# Reading an antibody interface with ribosomal protein L25

The target is 50S ribosomal protein L25 from Pirellulaceae, a component of the large ribosomal subunit. The sequence used may be just one domain of it.

Target: MIQRELPIKIVFTDAVTRPRKSNQHIKRVRVAGSEDSFPEELRLEADEIADGGTLTIEDLSLPGDLEVVDRRDRDPIITVEMPKKDKRPRHDHRDHDDDDD

The binder is an antibody Fv, starting from: VH: QVQLQQSGAELAKPGASVNLSCKASGYTFTNGFMHWVKQRPGQGLEWIGYISPRRDSTSYNQQFKDKATLTADKSSSTAYMQLSRLTYEDSSVYYCARERALGFGEEGGMAVWGTGTTVTVSS VL: DVLMTQIPLSLPVSLGDQASISCRSSQNLLNYDGNSELEWYLQKPGQSPKLLIYKASNRASGVPDRFSGSGSGTDFTLKISRVEAEDLGVYYCFQSLHKPFTFGSGTKLEIK

In silico complex, binder last:
Amino acid sequence: MIQRELPIKIVFTDAVTRPRKSNQHIKRVRVAGSEDSFPEELRLEADEIADGGTLTIEDLSLPGDLEVVDRRDRDPIITVEMPKKDKRPRHDHRDHDDDDD
Amino acid sequence: QVQLQQSGAELAKPGASVNLSCKASGYTFTNGFMHWVKQRPGQGLEWIGYISPRRDSTSYNQQFKDKATLTADKSSSTAYMQLSRLTYEDSSVYYCARERALGFGEEGGMAVWGTGTTVTVSS
Amino acid sequence: DVLMTQIPLSLPVSLGDQASISCRSSQNLLNYDGNSELEWYLQKPGQSPKLLIYKASNRASGVPDRFSGSGSGTDFTLKISRVEAEDLGVYYCFQSLHKPFTFGSGTKLEIK
């Protein structure tokens, strides 16, 4: 049984608009398993929270028999802030509040 | 504004099954975890387990693994607990409670509770 | 399973008294981020439990500042600086670090 510390890379695909505000709370995790070849990094696709939300350790997909051993499944990895409703000043010269996005 | 509305009281015979519901409103149902908690009459609280609606993944107290089945329906924002092979020991109030997946500066713990569903097992 | 020991089991007080409830866990509750995963709940008669304190010392929204939590690791305390009639009920500590998650046996706050 081997343990390694792996970075977590957050991925937003072209299917979503990349969020403006996010906070990655956990950047690395310790992983244990019997695999001869550990990945160099864990990739976490975050498209489903692009408009706000939090992914946790439970949302990681691990190959083979690998398991995270230094975190709990409910521990947050990344949070995307929900866009605030109607927080911008009124813009007579813009059609939508997303003009700068 | 966040609310958990639990289904009404259940009267069942030993050996039967019941299905308890917990309808969530006022938040994104897939953001967080729905816990279930048992309280026998006049007694303390026991943690049964939780479900993550995003992944349909569950975590159970081993004592309840063969008793309780947790499910969630994202389209109706409703969590369910089925209790099987009921005995008199299962007569209790059952609560659902929401734990938010923590983000920036946000409140932890089981911050919102349903009003409870009383299950009575009687012959 | 992590055993959560609460002392006292019953706490009679007069209105305006300070109250102190102890919770001790059989295992360390410190998470990777340095917070202890210890919560306090109040269940008033005939009601659902209500969150008072999370991560040992953070008051939940709407909880009066007369409630305070302290402690780390295995030893925790809930204090009520001036007990009011609305504070009566059963107080539970709860650990959410080690599965299965466990409640303490409760402390009944009685006004006398």

The site includes strand residues T54 to T56, helical E58 and D59, and a highly charged loop from D70 to P76. Binder residues carry H: for heavy chain or L: for light, numbered sequentially along each chain; target residues have no prefix. Every structure and binding effect here is computed, and none is measured. Each trial makes paired substitutions in the current lead, so neither can take sole credit or blame.

Trial 1. Q: How would binding shift with L:Y32S and L:L97T? A: It would likely weaken. The tyrosine lies against I26, R71 and D75, whereas serine offers only a hydrogen bond to the D70 backbone. At L:97, threonine nearly loses the leucine's contact with R72. New heavy-chain contacts apparently cannot make up for the lost packing.

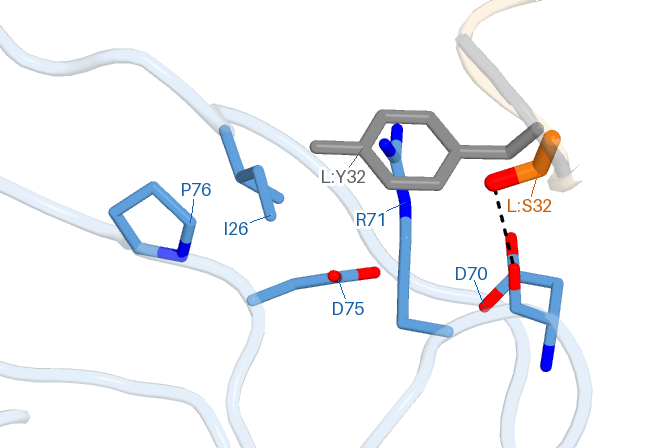
L:Y32S near I26, D70, R71 and D75, with the old side chain gray, the new one orange and target residues blue. The close-ups each come from a single predicted structure, whose polar contacts are dashed; a bond that most other predictions lack is treated as absent in the text.

Trial 2. Q: Do H:L102V and L:Y32R improve affinity? A: Yes, predicted affinity improves, and this becomes the current lead. Arginine trades the tyrosine's contacts with I26 and D75 for salt bridges to E5 and D70 and a hydrogen bond to the R28 backbone, plausibly offsetting its closeness to positive R71. H:102 only grazes the target before and after. The pose shifts, settling H:F104 against H25, I26 and P76.

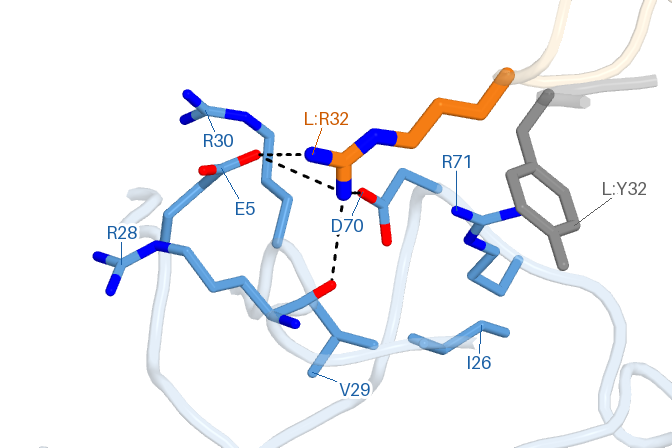
L:Y32R with E5, R28, D70 and R71.

Trial 3. Q: Do H:S57K and H:G103L cost us any binding? A: Yes, the prediction is weaker binding. Lysine replaces the serine's hydrogen bond to E58 with bonds to the E58 and L60 backbone, and leucine meets P76. The pose moves, however, and H:F33 leaves T56 while H:Y50 leaves R74. The added bulk may unseat the binder.

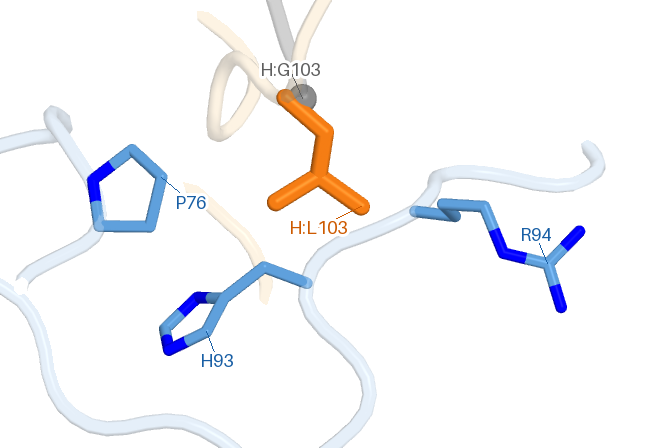
H:G103L near P76, with the old binder overlaid on the new pose.

Trial 4. Q: Would a variant with H:F104K and L:R32M lose grip? A: Yes, its modelled grip loosens. Lysine keeps the ring's contact with H25 but gives up I26 and P76. Methionine still rests on D70 and R71, but being uncharged cannot form the salt bridges to E5 and D70.

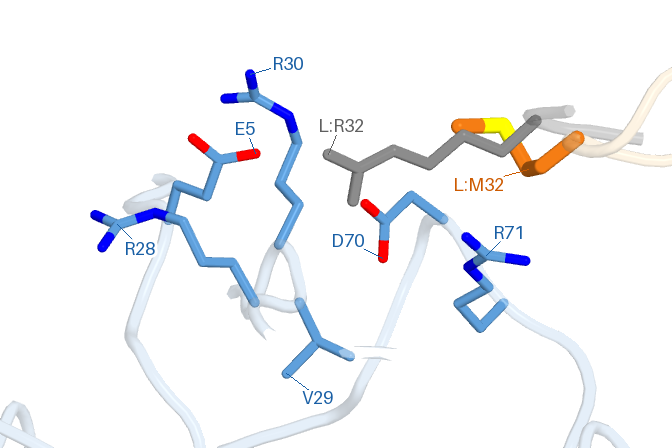
L:R32M with E5, D70 and R71.

Trial 5. Q: Are L:R32F and L:D33G harmful or helpful to the complex? A: Harmful, by prediction. Phenylalanine keeps only the packing on R71, and glycine removes the aspartate's salt bridge to that residue. This first light-chain loop loses its charge pairing with both E5/D70 and R71, a likely reason for the drop.

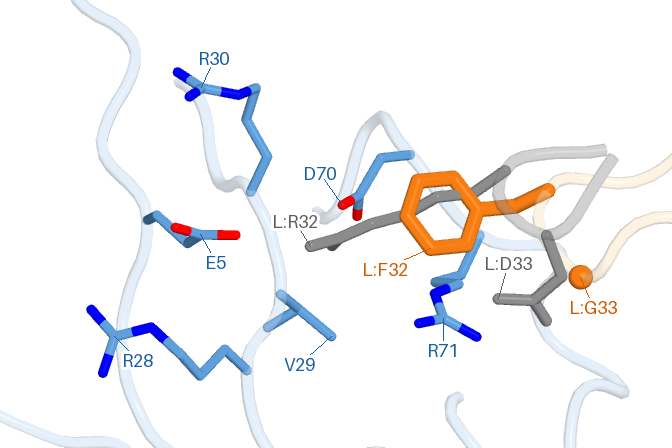
L:R32F and L:D33G with E5, D70 and R71.

Trial 6. Q: What would H:R54V and H:E99Q do to binding? A: It would probably weaken sharply. Valine packs against E48, I49 and L55 but loses the arginine's salt bridge to D59, and neighbouring H:R55 loses its own. Glutamine reduces the salt bridge with R74 to a hydrogen bond. Neutral side chains seem poor partners for these charged patches.

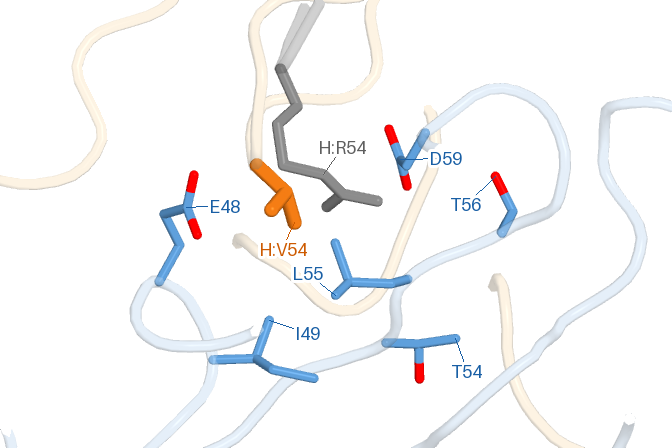
H:R54V with E48, I49, L55 and D59.

Trial 7. Q: Could you tell me whether H:R54K and H:G108E raise affinity? A: Yes, computed affinity rises, and both join the current lead. Lysine sheds the arginine's contacts with E48, T54 and L55 but keeps the D59 salt bridge. Glutamate, replacing a glycine with no lasting contact, lies along R74 and pairs with its charge. In the shifted pose, H:E99 also reaches R72 and H:V102 meets T56.

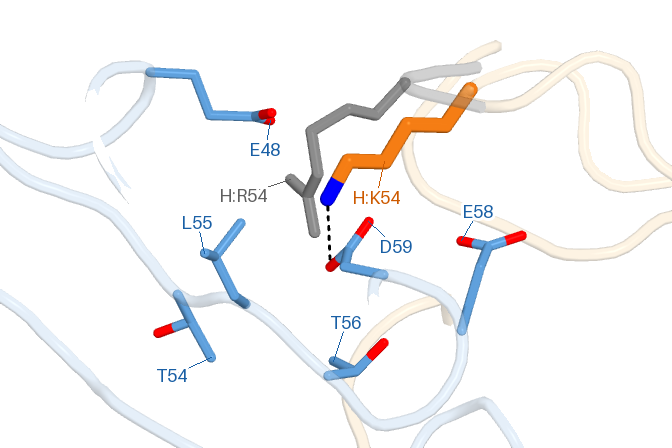
H:R54K with E48, T54, L55 and D59.

Trial 8. Q: Is there a binding cost to H:F33Q and L:K99N? A: Yes, a large predicted one. The phenylalanine spans E58, D73 and R74, while glutamine only hydrogen-bonds to R72. Asparagine drops the lysine's salt bridge to D73. Both sides of the pair thus release D73, and the third heavy-chain loop loses contacts too.

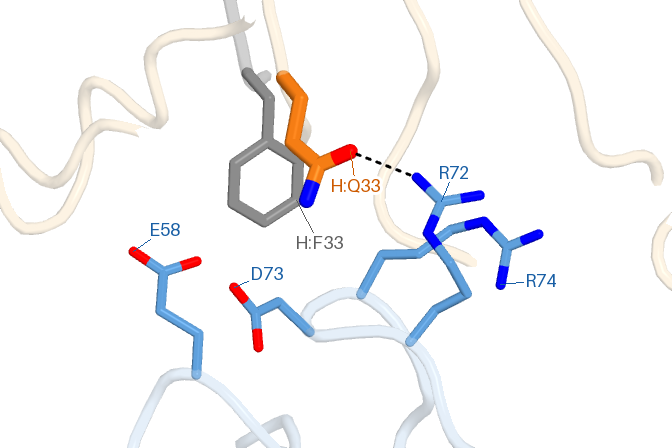
H:F33Q with E58, R72, D73 and R74.

Trial 9. Q: If H:F33R and L:E37K were made, would the grip loosen? A: Yes, greatly, by prediction. The variant yields no reliable bound structure, so its contacts are unknown. In the lead, H:F33 rests on R74 and L:E37 forms a salt bridge with it, so positive charges at both positions would plausibly repel that arginine.

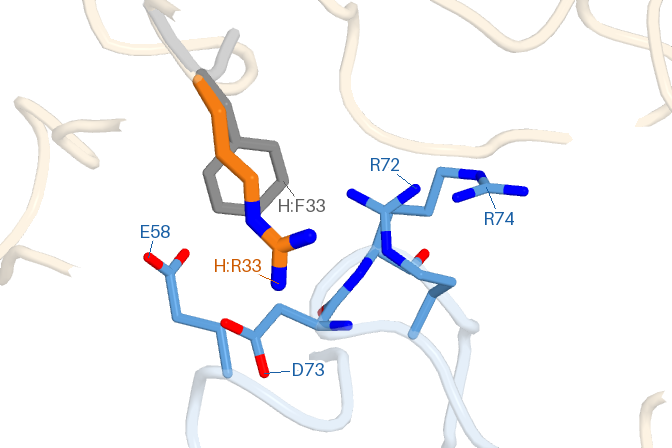
H:F33R overlaid on the earlier design's pose, near E58, D73 and R74.

Trial 10. Q: Do H:F104S and L:R32G harm or help? A: Neither; the prediction is roughly neutral, and the lead stands. Serine gives up the ring's packing on H25, T54 and P76. Glycine loses the E5 salt bridge but keeps a backbone hydrogen bond to D70. Relief from the arginine's repulsion with R30 may compensate, though the contacts do not really explain so little change.

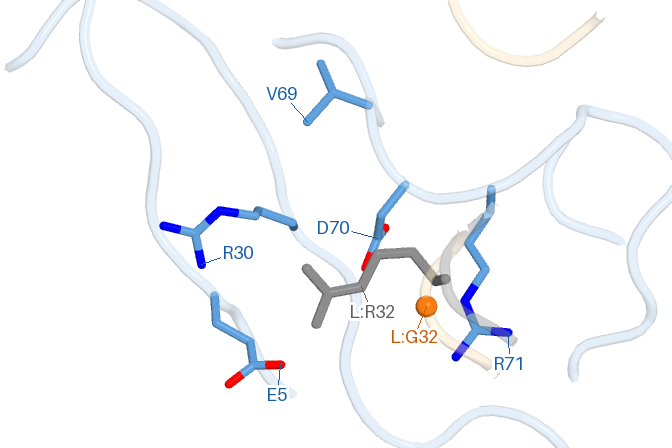
L:R32G with E5, R30, D70 and R71.

Trial 11. Q: How would binding respond to H:S57R and L:R32Y? A: It would likely weaken. Where serine only brushes E58, arginine bonds to the E58 and L60 backbone. The restored tyrosine covers H25, I26, R71, D75 and P76, but loses the E5 salt bridge and D70 backbone bond. The L:D33 bridge to R71 and the H:G103 backbone bond to R74 also go, perhaps outweighing the new packing.

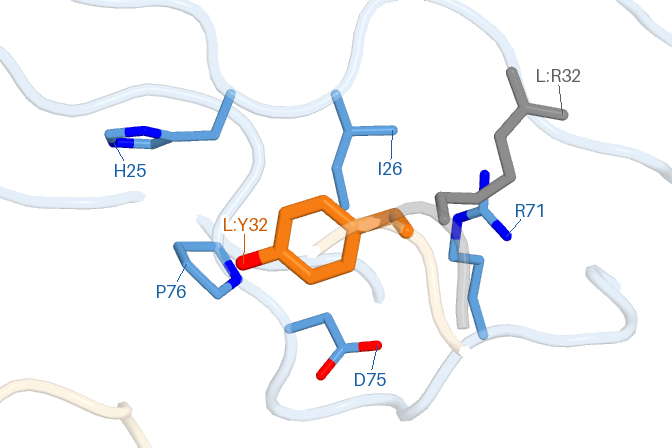
L:R32Y near H25, I26, R71, D75 and P76, with the old binder overlaid on the new pose.

Trial 12. Q: Does affinity improve with H:Y50R and L:D33Y? A: No, predicted affinity drops steeply. The substitutions remove the tyrosine that hydrogen-bonds to D73 and the aspartate that pairs with R71. Both make the binder more positive beside an arginine-rich loop, but with no dependable pose, that explanation is tentative.

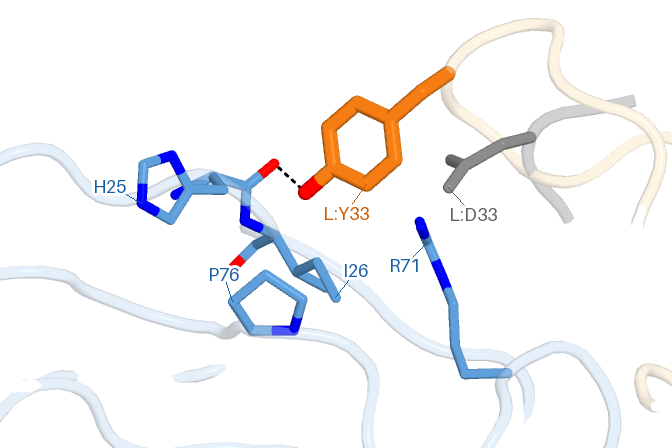
L:D33Y with H25, I26, R71 and P76.

Trial 13. Q: Do H:V102L and H:E108D cost anything? A: Yes, binding is expected to weaken. Valine sits against T54 and T56, whereas leucine merely skims R74 and P76. Aspartate preserves the glutamate's packing and salt bridge with R74. The visible loss is at the threonines, where H:F104 also leaves T54, suggesting that compact valine fits this pose better.

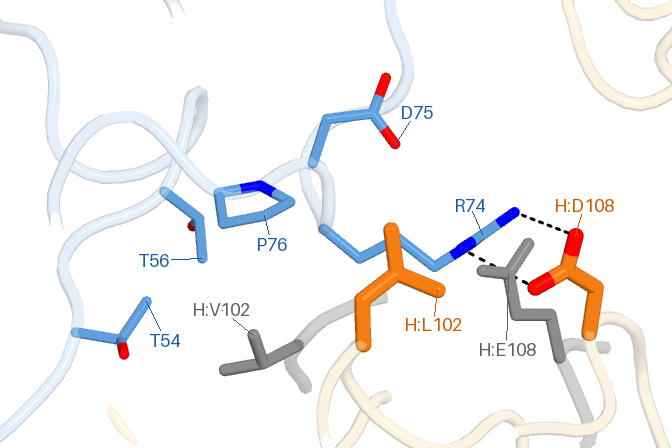
H:V102L and H:E108D with T54, T56, R74 and P76.

Trial 14. Q: Would H:S52F and H:S57M loosen the binder's hold? A: Yes, the modelled hold is far looser. Both new side chains press against E58, at the expense of the H:S52 hydrogen bond. Although H:Y50 picks up a bond to E58, surrounding a carboxylate with hydrophobic bulk is probably costly. H:V102 and H:G103 also lose their contacts.

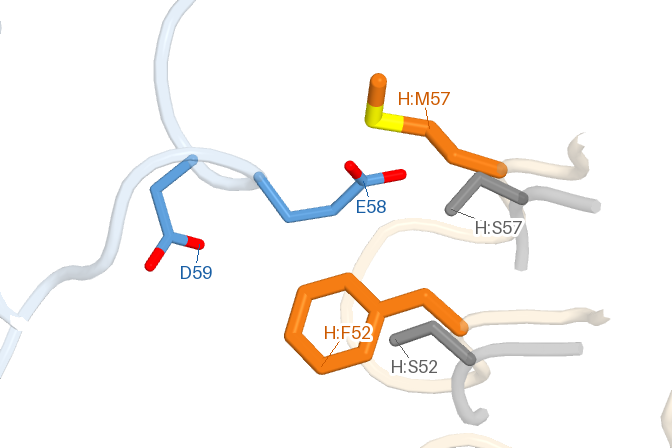
H:S52F and H:S57M with E58 and D59.

Trial 15. Q: Is the pairing of L:R32K and L:S96Q harmful or helpful? A: Very harmful, by prediction. Lysine keeps the E5 salt bridge and adds one to D70, though the backbone bond there goes. Glutamine retains the serine's backbone bond to R72. These local changes hardly explain the drop. Further away, R72 swaps H:E99 for H:E108 and L:E37, while H:V102 and H:G103 disengage.

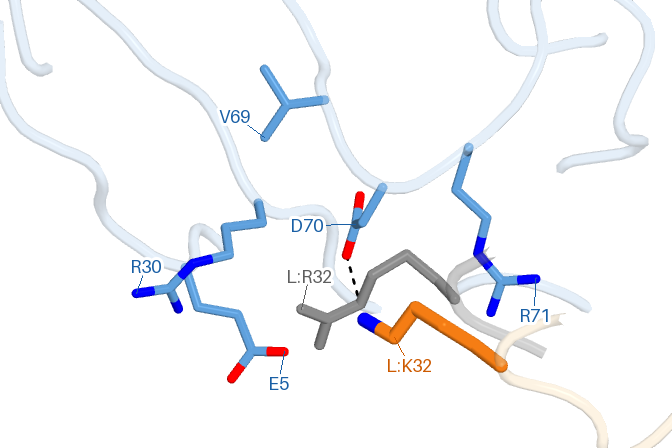
L:R32K with E5, R30, D70 and R71.

Trial 16. Q: Which way would H:S52T and H:F104Y move binding? A: Probably far downward. Threonine touches E58 without the serine's hydrogen bond, and tyrosine keeps H25 but loses T54 and P76. Again H:V102 and H:G103 let go. Since serine at H:104 was tolerated in trial 10, lost ring packing alone is an unlikely explanation.

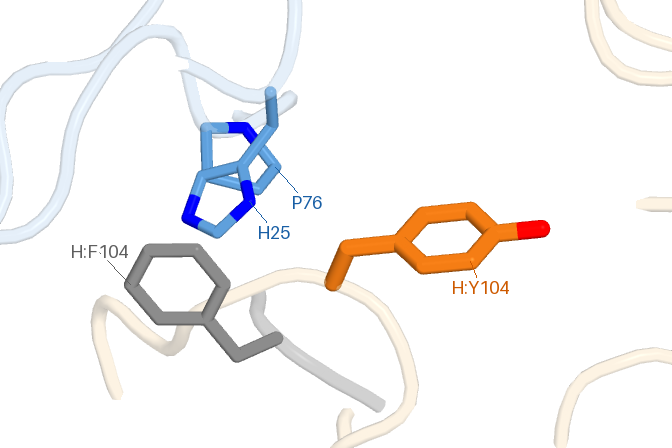
H:F104Y near H25 and P76, with the old binder overlaid on the new pose.

Trial 17. Q: Would H:Y50E and H:G103W give higher affinity? A: No, computed affinity falls sharply. Glutamate gains a salt bridge to R74 but replaces the hydrogen bond to D73 with a like-charge encounter. Tryptophan reaches T79, loses the glycine's backbone bond to R74, and may be too bulky here, as the pose shifts.

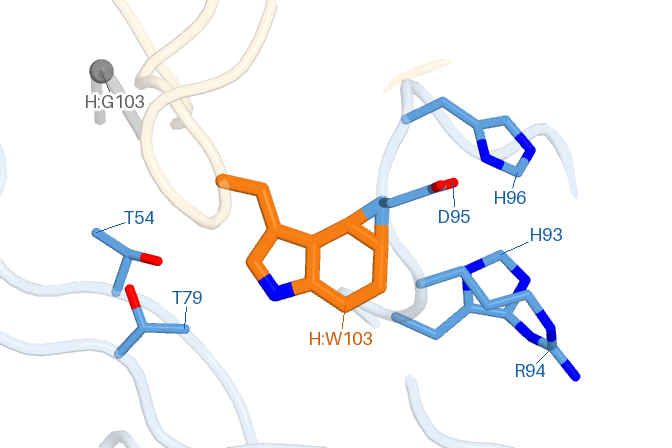
H:G103W near T54 and T79, with the old binder overlaid on the new pose.

The best design overall comes from trial 7 and carries H:R54K, H:L102V, H:G108E and L:Y32R. It is predicted to bind far better than the start, with a confidently modelled interface.

Final design: VH: QVQLQQSGAELAKPGASVNLSCKASGYTFTNGFMHWVKQRPGQGLEWIGYISPKRDSTSYNQQFKDKATLTADKSSSTAYMQLSRLTYEDSSVYYCARERAVGFGEEEGMAVWGTGTTVTVSS VL: DVLMTQIPLSLPVSLGDQASISCRSSQNLLNRDGNSELEWYLQKPGQSPKLLIYKASNRASGVPDRFSGSGSGTDFTLKISRVEAEDLGVYYCFQSLHKPFTFGSGTKLEIK

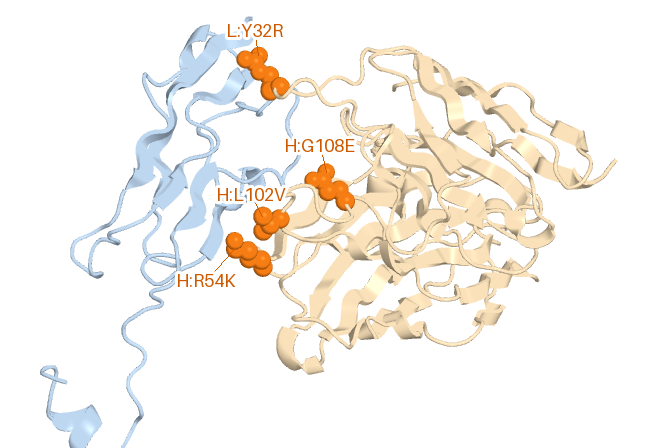
The final complex, target pale blue and binder pale orange, with side chains that differ from the start as orange spheres.

What does this target want? The predictions favor charge matching along its R71 to R74 loop: acidic H:E99, H:E108 and L:E37 around R74, L:D33 opposite R71, and basic L:K99 opposite D73. They also favor aromatic H:F33 lying across E58, D73 and R74, with H:Y50 hydrogen-bonding to D73. The acidic E48, E58 and D59 patch suits positive H:K54 and H:R55 alongside small, polar H:S52.

In the third heavy-chain loop, the predictions prefer compact valine at H:102 against T54 and T56, and glycine at H:103, whose backbone bonds to R74. L:R32 and H:F104 make extensive contacts yet appear dispensable when both are replaced by small residues. The changes to avoid, on these paired predictions, are extra positive charge near R74, neutralizing the central salt bridges, and added bulk at H:52, H:57 or H:103.